The starting design was a helical minibinder of 76 residues that laid its second and third helices against the target, a head decoration protein.

Target sequence: MAATSAHQRTICDAITAAGVKITAHESDPGTTGAGLIATTPASFNTVWPAATDGSGGDAGYAVSQGSAGTLQGPAGKVVGWYGVWNGSTFLRGHALDQSITIGSNPVNFDITPKARYKGGQ

Starting binder: DNNAEENLKLVKTVAKGDPKLQKQFDVMADLAINLKSEEDREVLLILQRFLSSELKKKGLDISVDQLSRVYDYIAQ

A model of the two together, with the target as the first chain:
């Protein structure tokens, strides 16, 4: 009999398979990808590993942590969120653990995106 | 609902020809039938956005709202 954790990993894998394009945002992307920051490059593609059973703060979730990518943000922007896209179609956003405030010069920064899923009962 | 039933047939035909879409469709159908939480609804919406985008690339213009009706039809 397949475990509940196995089903959660299957769902998490469906979430990550839907989109790999990552962008930086200065406001909550909402449902449309609002607040996009014009970075260099404009986006990067993450690689999602197969979901695993989470531990610690992710206990009870299936988890996939995508590969980190580097973007250069223009001066004067605050990077507060990242977005996940399928090509030009916005899928979801997520707040960064800590915002990044860019001063008077462009700054390179990394985004390590994450997906997790815990099924309802 | 004739529109939802016809759209379901179209989506099934396209998914049958694309294993990645078939897998996503199967997960979405499972979530729609077994919805139990707000997280399940959020995931279903994410996957509906994905599917609408992929169907448009294949020439089938089915909106997220129309897909929502397809999944309501499946769940009845």
């Amino acid at each position: 009999m397949a475990a509940t954790s196995a089903h959660q990993r299957t769902i998490c894998d469906a979430i990550t398979a839907a989109g790999v394009k990552i962008t930086a945002h200065e406001s909550d992307p909402g449902t449309t990808g609002a607040g996009l920051i014009a970075t260099t490059p404009a986006s990067f593609n993450t690689v999602w590993p197969a979901a695993t059973d989470g531990s610690g703060g992710d206990a009870g979730y299936a988890v996939s942590q995508g590969s980190a990518g580097t973007l250069q943000g223009p001066a004067g922007k605050v990077v507060g969120w990242y977005g996940v896209w399928n090509g030009s179609t916005f899928l979801r956003g997520h707040a960064l653990d800590q915002s990044i405030t860019i001063g008077s010069n462009p700054v390179n920064f990394d985004i390590t995106p994450k997906a997790r899923y815990k099924g309802g009962q | 609902d004739n529109n939802a039933e016809e759209n379901l047939k179209l989506v099934k035909t396209v998914a049958k020809g694309d294993p990645k879409l078939q897998k996503q469709f199967d997960v979405m159908a499972d979530l729609a039938i077994n919805l139990k939480s707000e997280e399940d609804r959020e995931v279903l919406l994410i996957l509906q956005r994905f599917l609408s985008s992929e169907l448009k690339k294949k020439g089938l213009d089915i909106s997220v709202d129309q897909l929502s009706r397809v999944y309501d039809y499946i769940a009845q």

Binder helix 2 ran along target His7, Ile11 and Ala14, while helix 3 reached across to the target strands carrying Asn86, Leu91 and Tyr117. All structures and outcomes here come from computational prediction, and none was measured in an assay.

Round 1 changed binder glutamine 24 to tryptophan and arginine 49 to glutamine. The original residues hydrogen-bonded to the backbone of target Ala14 and Leu91, respectively. Predicted binding was greatly reduced. No reliable placement of the binder emerged, so lost hydrogen bonds or crowding by tryptophan were only possible explanations.

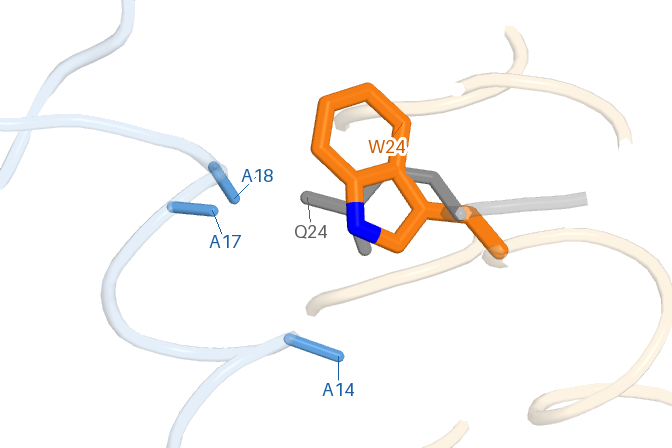
Glutamine 24 (gray) to tryptophan (orange), beside target Ala14, Ala17 and Ala18 (blue). The close-ups each come from a single predicted structure, whose polar contacts are dashed; only those that persist from model to model count as bonds in the text.

Round 2 swapped lysine 36 to glycine and valine 43 to alanine. The lysine, in a loop, touched target Gly120; the valine rested on target Ile15 and Tyr117. The pair ranked lower. Ala43 kept both partners, but Gly36 only grazed the target's tail, suggesting a cost from trimming or loosening the loop.

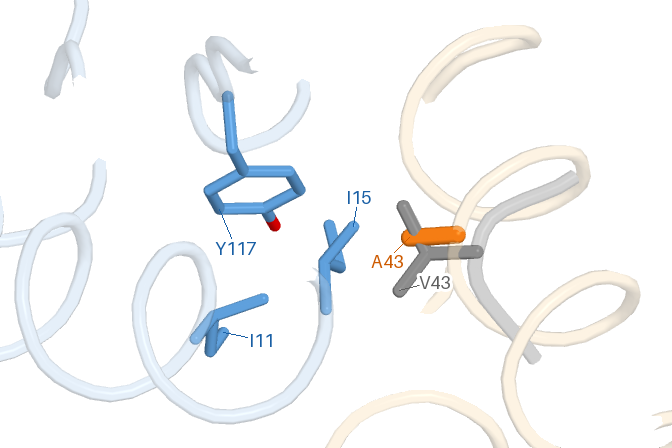
Valine 43 to alanine, near target Ile11, Ile15 and Tyr117.

Round 3 took valine 27 to tyrosine and glutamate 54 to serine. The valine lay against target Ala14, and the glutamate hydrogen-bonded to target Asn86. The calculation strongly disfavored the result. The binder's placement became uncertain; perhaps the ring was too large to fit between the helices, or serine too short to bond.

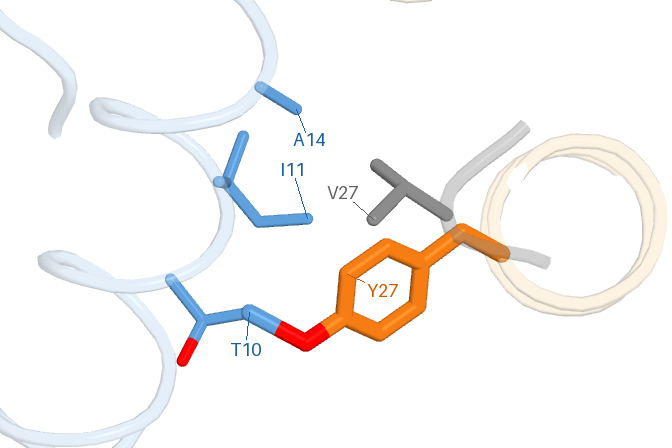
Valine 27 to tyrosine, facing target Thr10, Ile11 and Ala14.

Round 4 changed valine 27 to alanine, again opposite target Ala14, and aspartate 40 to glycine, where the aspartate hydrogen-bonded to target Tyr117. Predicted affinity was much lower. Both small replacements scarcely reached the target, and glycine may also have weakened helix 3.

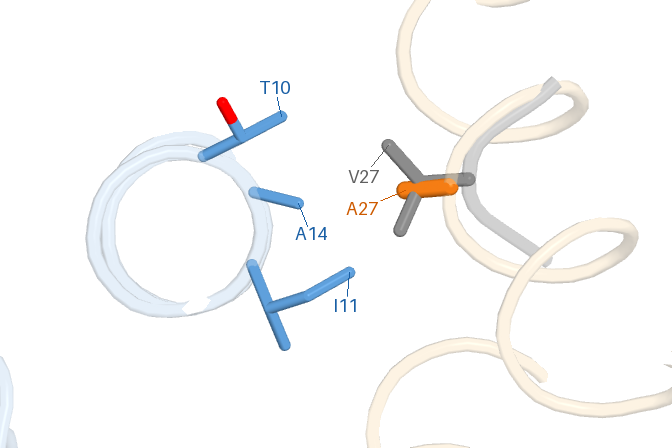
Valine 27 to alanine, facing target Thr10, Ile11 and Ala14.

Round 5 swapped glutamate 39 to methionine and glutamate 54 to tyrosine. These glutamates hydrogen-bonded to the target's Lys118 backbone and Asn86, respectively. Predicted binding was reduced. Met39 settled against target Tyr61, Tyr117 and Lys118, while Tyr54 found no lasting partner. The new packing apparently could not repay the missing hydrogen bonds.

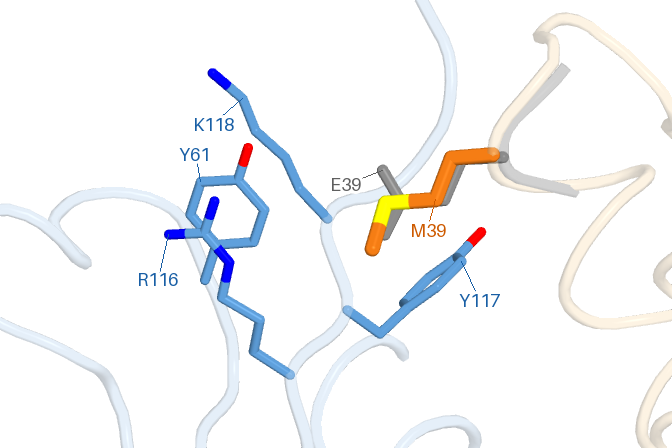
Glutamate 39 to methionine, among target Tyr61, Tyr117 and Lys118.

Round 6 changed leucine 35 to methionine and phenylalanine 50 to tyrosine. The leucine had no regular target contact, and the phenylalanine lay on target Ala18 and Asn86. Predicted binding improved, and this design replaced the start as the current lead. Tyr50 kept the same partners and Met35 gained none, so the contacts left the gain unexplained.

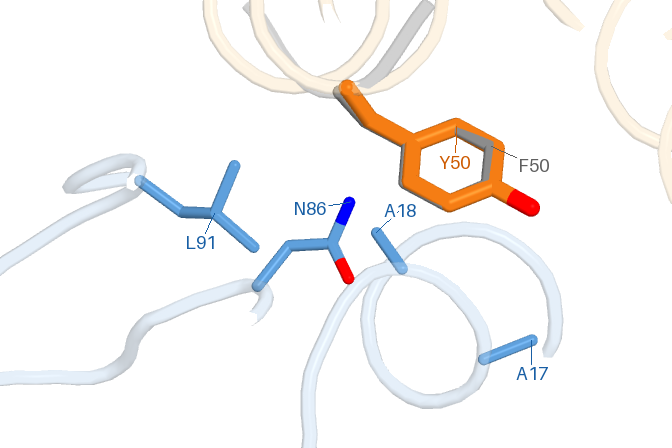
Phenylalanine 50 to tyrosine, beside target Ala18 and Asn86.

Round 7 took glutamate 5 to lysine, off the interface in helix 1, and valine 43 to tryptophan, over target Ile15 and Tyr117. The design ranked higher, and both swaps were kept. Trp43 additionally reached target Arg92, and binder Met35 now met target Ala3 and His7. Broader packing plausibly helped, although neither swap was tested alone.

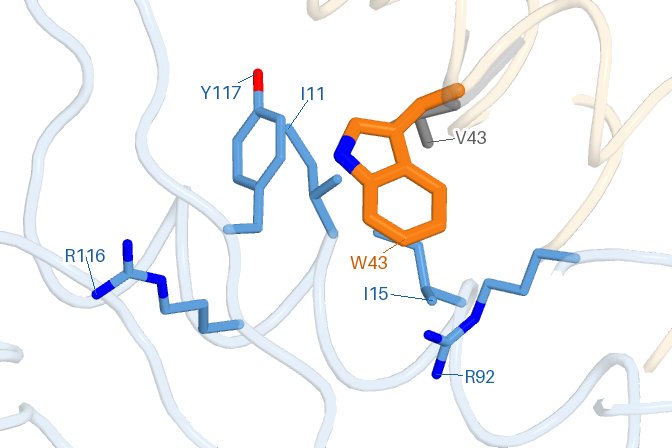
Valine 43 to tryptophan, among target Ile15, Arg92 and Tyr117.

Round 8 swapped glutamate 42 to aspartate and tryptophan 43 to alanine. The glutamate had no steady target partner, whereas the tryptophan covered target Ile15, Arg92 and Tyr117. Predicted affinity was lower than for the current lead. Of these, Ala43 retained only Tyr117, and binder Met35 lost its contacts. Aspartate's weaker preference for helices may have contributed.

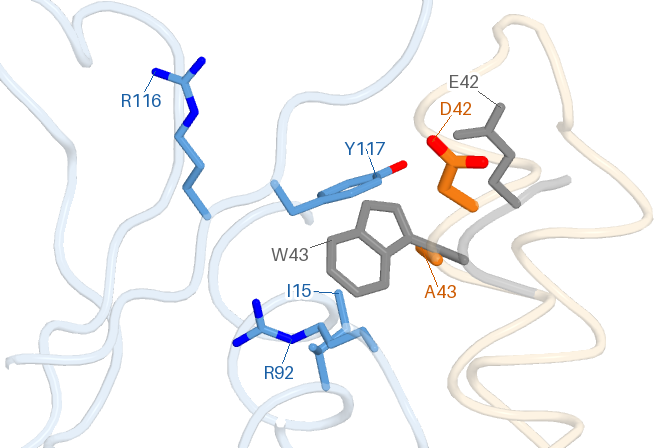
Tryptophan 43 to alanine and glutamate 42 to aspartate, near target Arg92 and Tyr117.

Round 9 combined tryptophan 43 to alanine with isoleucine 46 to threonine. The isoleucine, a helical turn beyond the tryptophan, leaned on target Leu91 and Arg92. This was predicted to be severely damaging. Ala43 still met target Ile15 and Tyr117, but Thr46 made only glancing contact, probably being too small and polar for this patch.

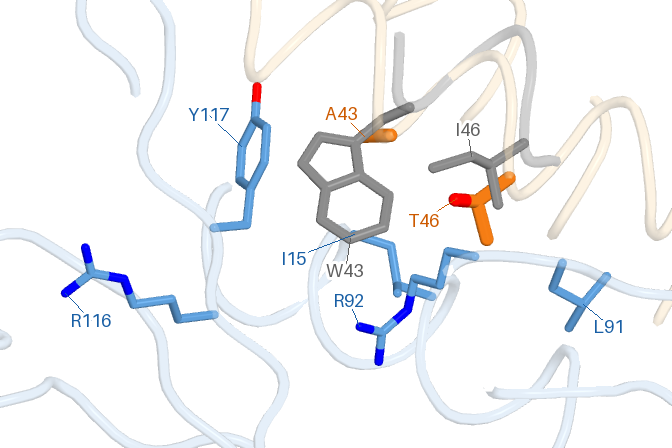
Tryptophan 43 to alanine and isoleucine 46 to threonine, near target Ile15, Leu91 and Arg92.

Round 10 paired tryptophan 43 to alanine with serine 53 to alanine, where the serine touched target Thr89. The calculation disfavored the pair. Ala53 preserved that contact, while Ala43 held only target Tyr117. Losing the ring's packing, the serine's hydroxyl or both could have been responsible.

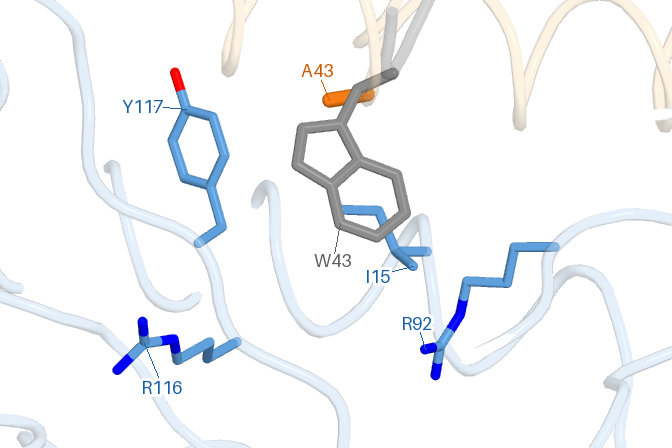
Tryptophan 43 to alanine, beside target Ile15, Arg92 and Tyr117.

Round 11 changed threonine 13 to asparagine, in helix 1 with no regular target contact, alongside tryptophan 43 to alanine. The design ranked lower. Asn13 stayed off the interface and Ala43 again touched only target Tyr117, so the lost packing seemingly went without enough compensation.

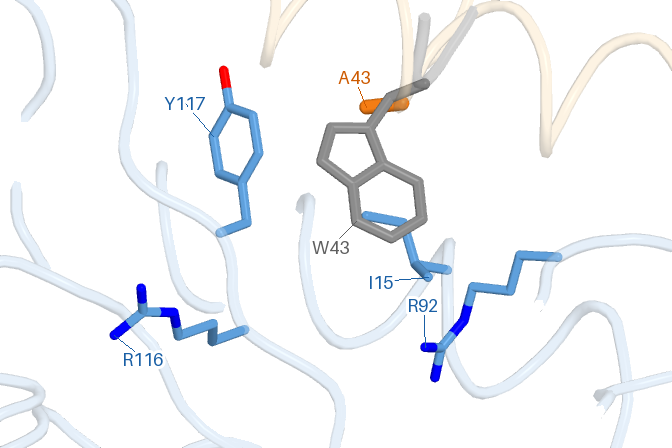
Tryptophan 43 to alanine, with target Ile15, Arg92, Arg116 and Tyr117.

Round 12 changed methionine 28 to alanine, in helix 2 with no regular target contact, alongside tryptophan 43 to alanine. The combination was predicted to be advantageous and became the current lead. Ala43 touched target Tyr117, binder Lys36 met target Gly120, and binder Glu39 engaged target Tyr117 and Lys118. Those same shifts had accompanied losses in rounds 8, 10 and 11, so they could not explain the gain. The comparison pointed toward Ala28, which had no target partner but may have changed how the binder's helices fitted together.

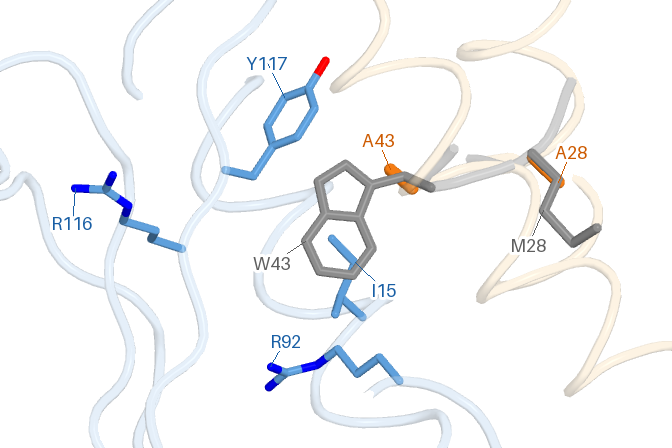
Tryptophan 43 to alanine and methionine 28 to alanine, with target Ile15, Arg92 and Tyr117.

Round 13 swapped glutamate 39 to tyrosine and arginine 49 to tyrosine. The old side chains hydrogen-bonded to the backbone of target Lys118 and Leu91, respectively. Predicted binding was sharply reduced. Tyr39 bonded to target Tyr61 instead, and Tyr49 merely brushed the target strand. Rigid rings probably could not reach the backbone as the flexible side chains had.

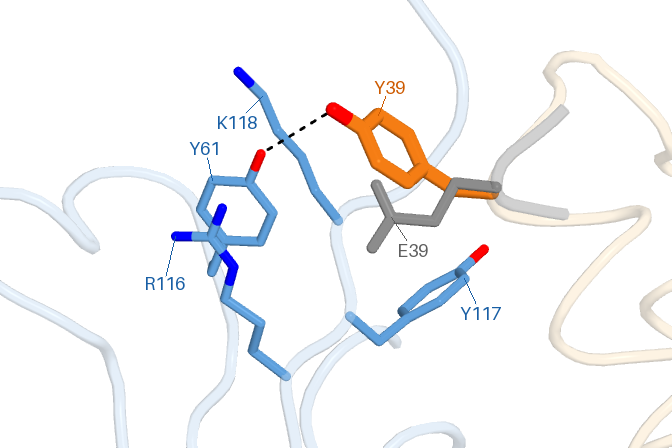
Glutamate 39 to tyrosine, among target Tyr61, Tyr117 and Lys118.

Round 14 took glutamate 39 to glutamine and aspartate 40 to proline. These acids hydrogen-bonded to the target's Lys118 backbone and Tyr117. The design ranked far lower. Both bonds disappeared, as did binder Lys36's contact with target Gly120. Proline has no hydrogen-bonding side chain and may also have distorted the beginning of helix 3.

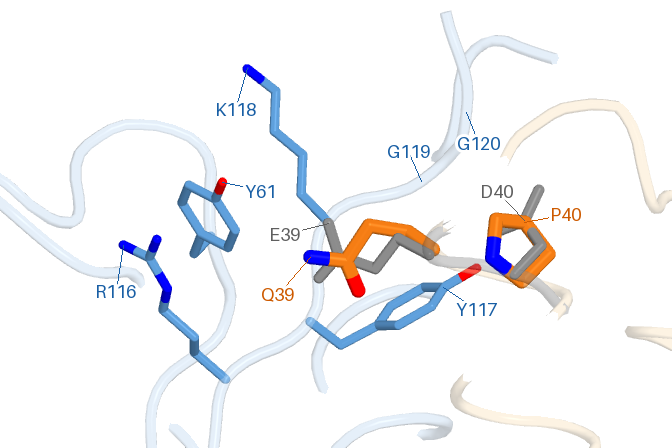
Glutamate 39 to glutamine and aspartate 40 to proline, near target Tyr117, Lys118 and Gly120.

Round 15 changed aspartate 18 to serine, in a loop off the interface, and tyrosine 50 to phenylalanine, on target Ala18 and Asn86. Predicted binding was essentially unchanged, and the current lead stayed. Phe50 held the same partners, suggesting that the ring mattered more than its hydroxyl and cautioning against crediting tyrosine alone for round 6.

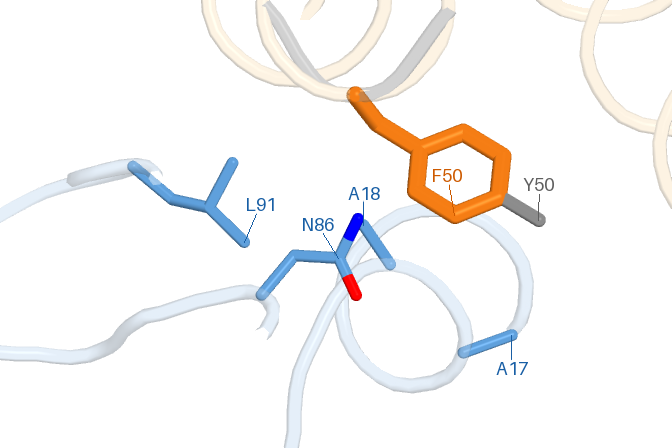
Tyrosine 50 to phenylalanine, beside target Ala18 and Asn86.

Round 16 swapped asparagine 34 to leucine and tyrosine 50 to isoleucine. Only the tyrosine had steady contacts, with target Ala18 and Asn86. The calculation heavily disfavored this pair. Leu34 skimmed target His7, Ile50 shifted to target Ile15 and Leu91, and helix 2 lost hydrogen bonds to target His7 and Ala17. A branched side chain in place of the ring may have tilted the binder.

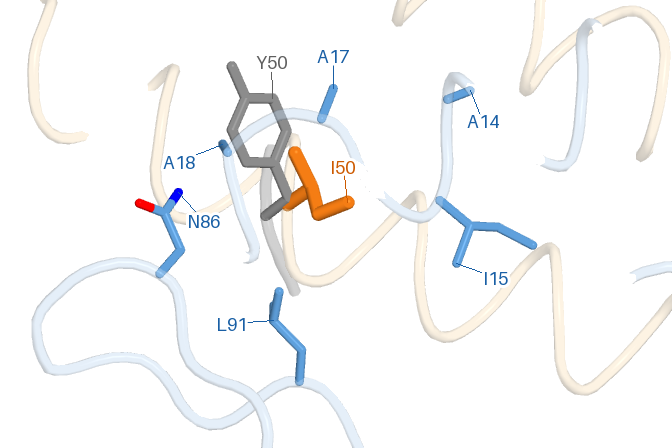
Tyrosine 50 to isoleucine, among target Ile15, Ala18, Asn86 and Leu91.

Round 17 changed tyrosine 50 to serine and glutamate 54 to alanine. Both old residues engaged target Asn86, through packing and a hydrogen bond respectively. Predicted affinity was far lower. Ser50 kept only target Ala18, Ala54 had no partner, and helix 2 lost its bonds to the backbone of target Ala14 and Ala17. Releasing one end of the interface apparently loosened its neighbors.

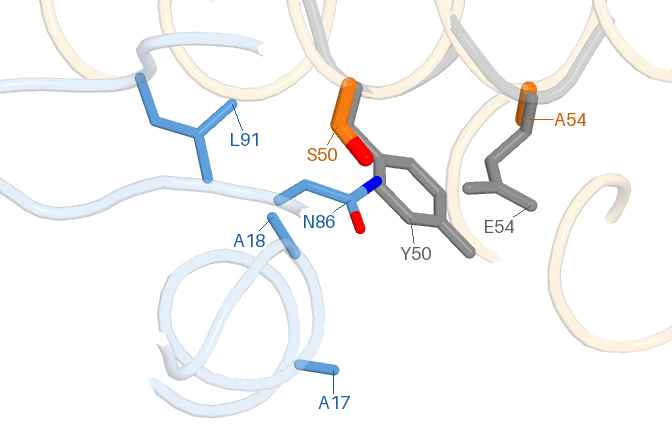
Tyrosine 50 to serine and glutamate 54 to alanine, near target Ala18 and Asn86.

The best design overall came from round 12, with Lys5, Ala28, Met35, Ala43 and Tyr50 as its new residues. It ranked far higher than the start, and its interface was confidently predicted.

Final binder: DNNAKENLKLVKTVAKGDPKLQKQFDVAADLAINMKSEEDREALLILQRYLSSELKKKGLDISVDQLSRVYDYIAQ

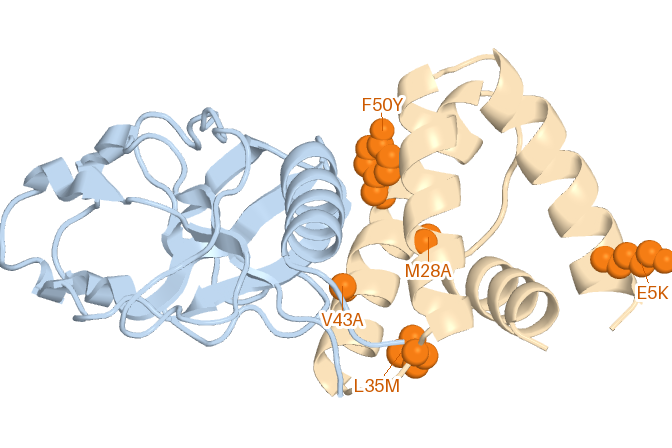
The final complex, with the target pale blue, the binder pale orange and side chains that differ from the start as orange spheres.

Against this target, the predictions favored a nonpolar center edged with hydrogen bonds. Binder Val27, Leu31, Ile46 and Leu47 covered target Ile11, Ala14 and Ile15, while either tyrosine or phenylalanine at binder position 50 suited target Ala18 and Asn86. Position 43 depended on context: tryptophan featured in one gain, but alanine came out ahead only alongside Ala28.

Around that center, the favored design kept polar side chains able to reach their partners. Binder Lys20, Gln24, Glu39 and Arg49 bonded to the target backbone, and binder Asp30, Asp40, Ser53 and Glu54 bonded to target His7, Tyr117, Thr89 and Asn86, respectively. Because swaps came in pairs, individual blame remained tentative, but the predictions argued against trading these bonds for bulk, resizing Val27, making position 46 small and polar, placing glycine or proline at 40, or removing the ring at 50.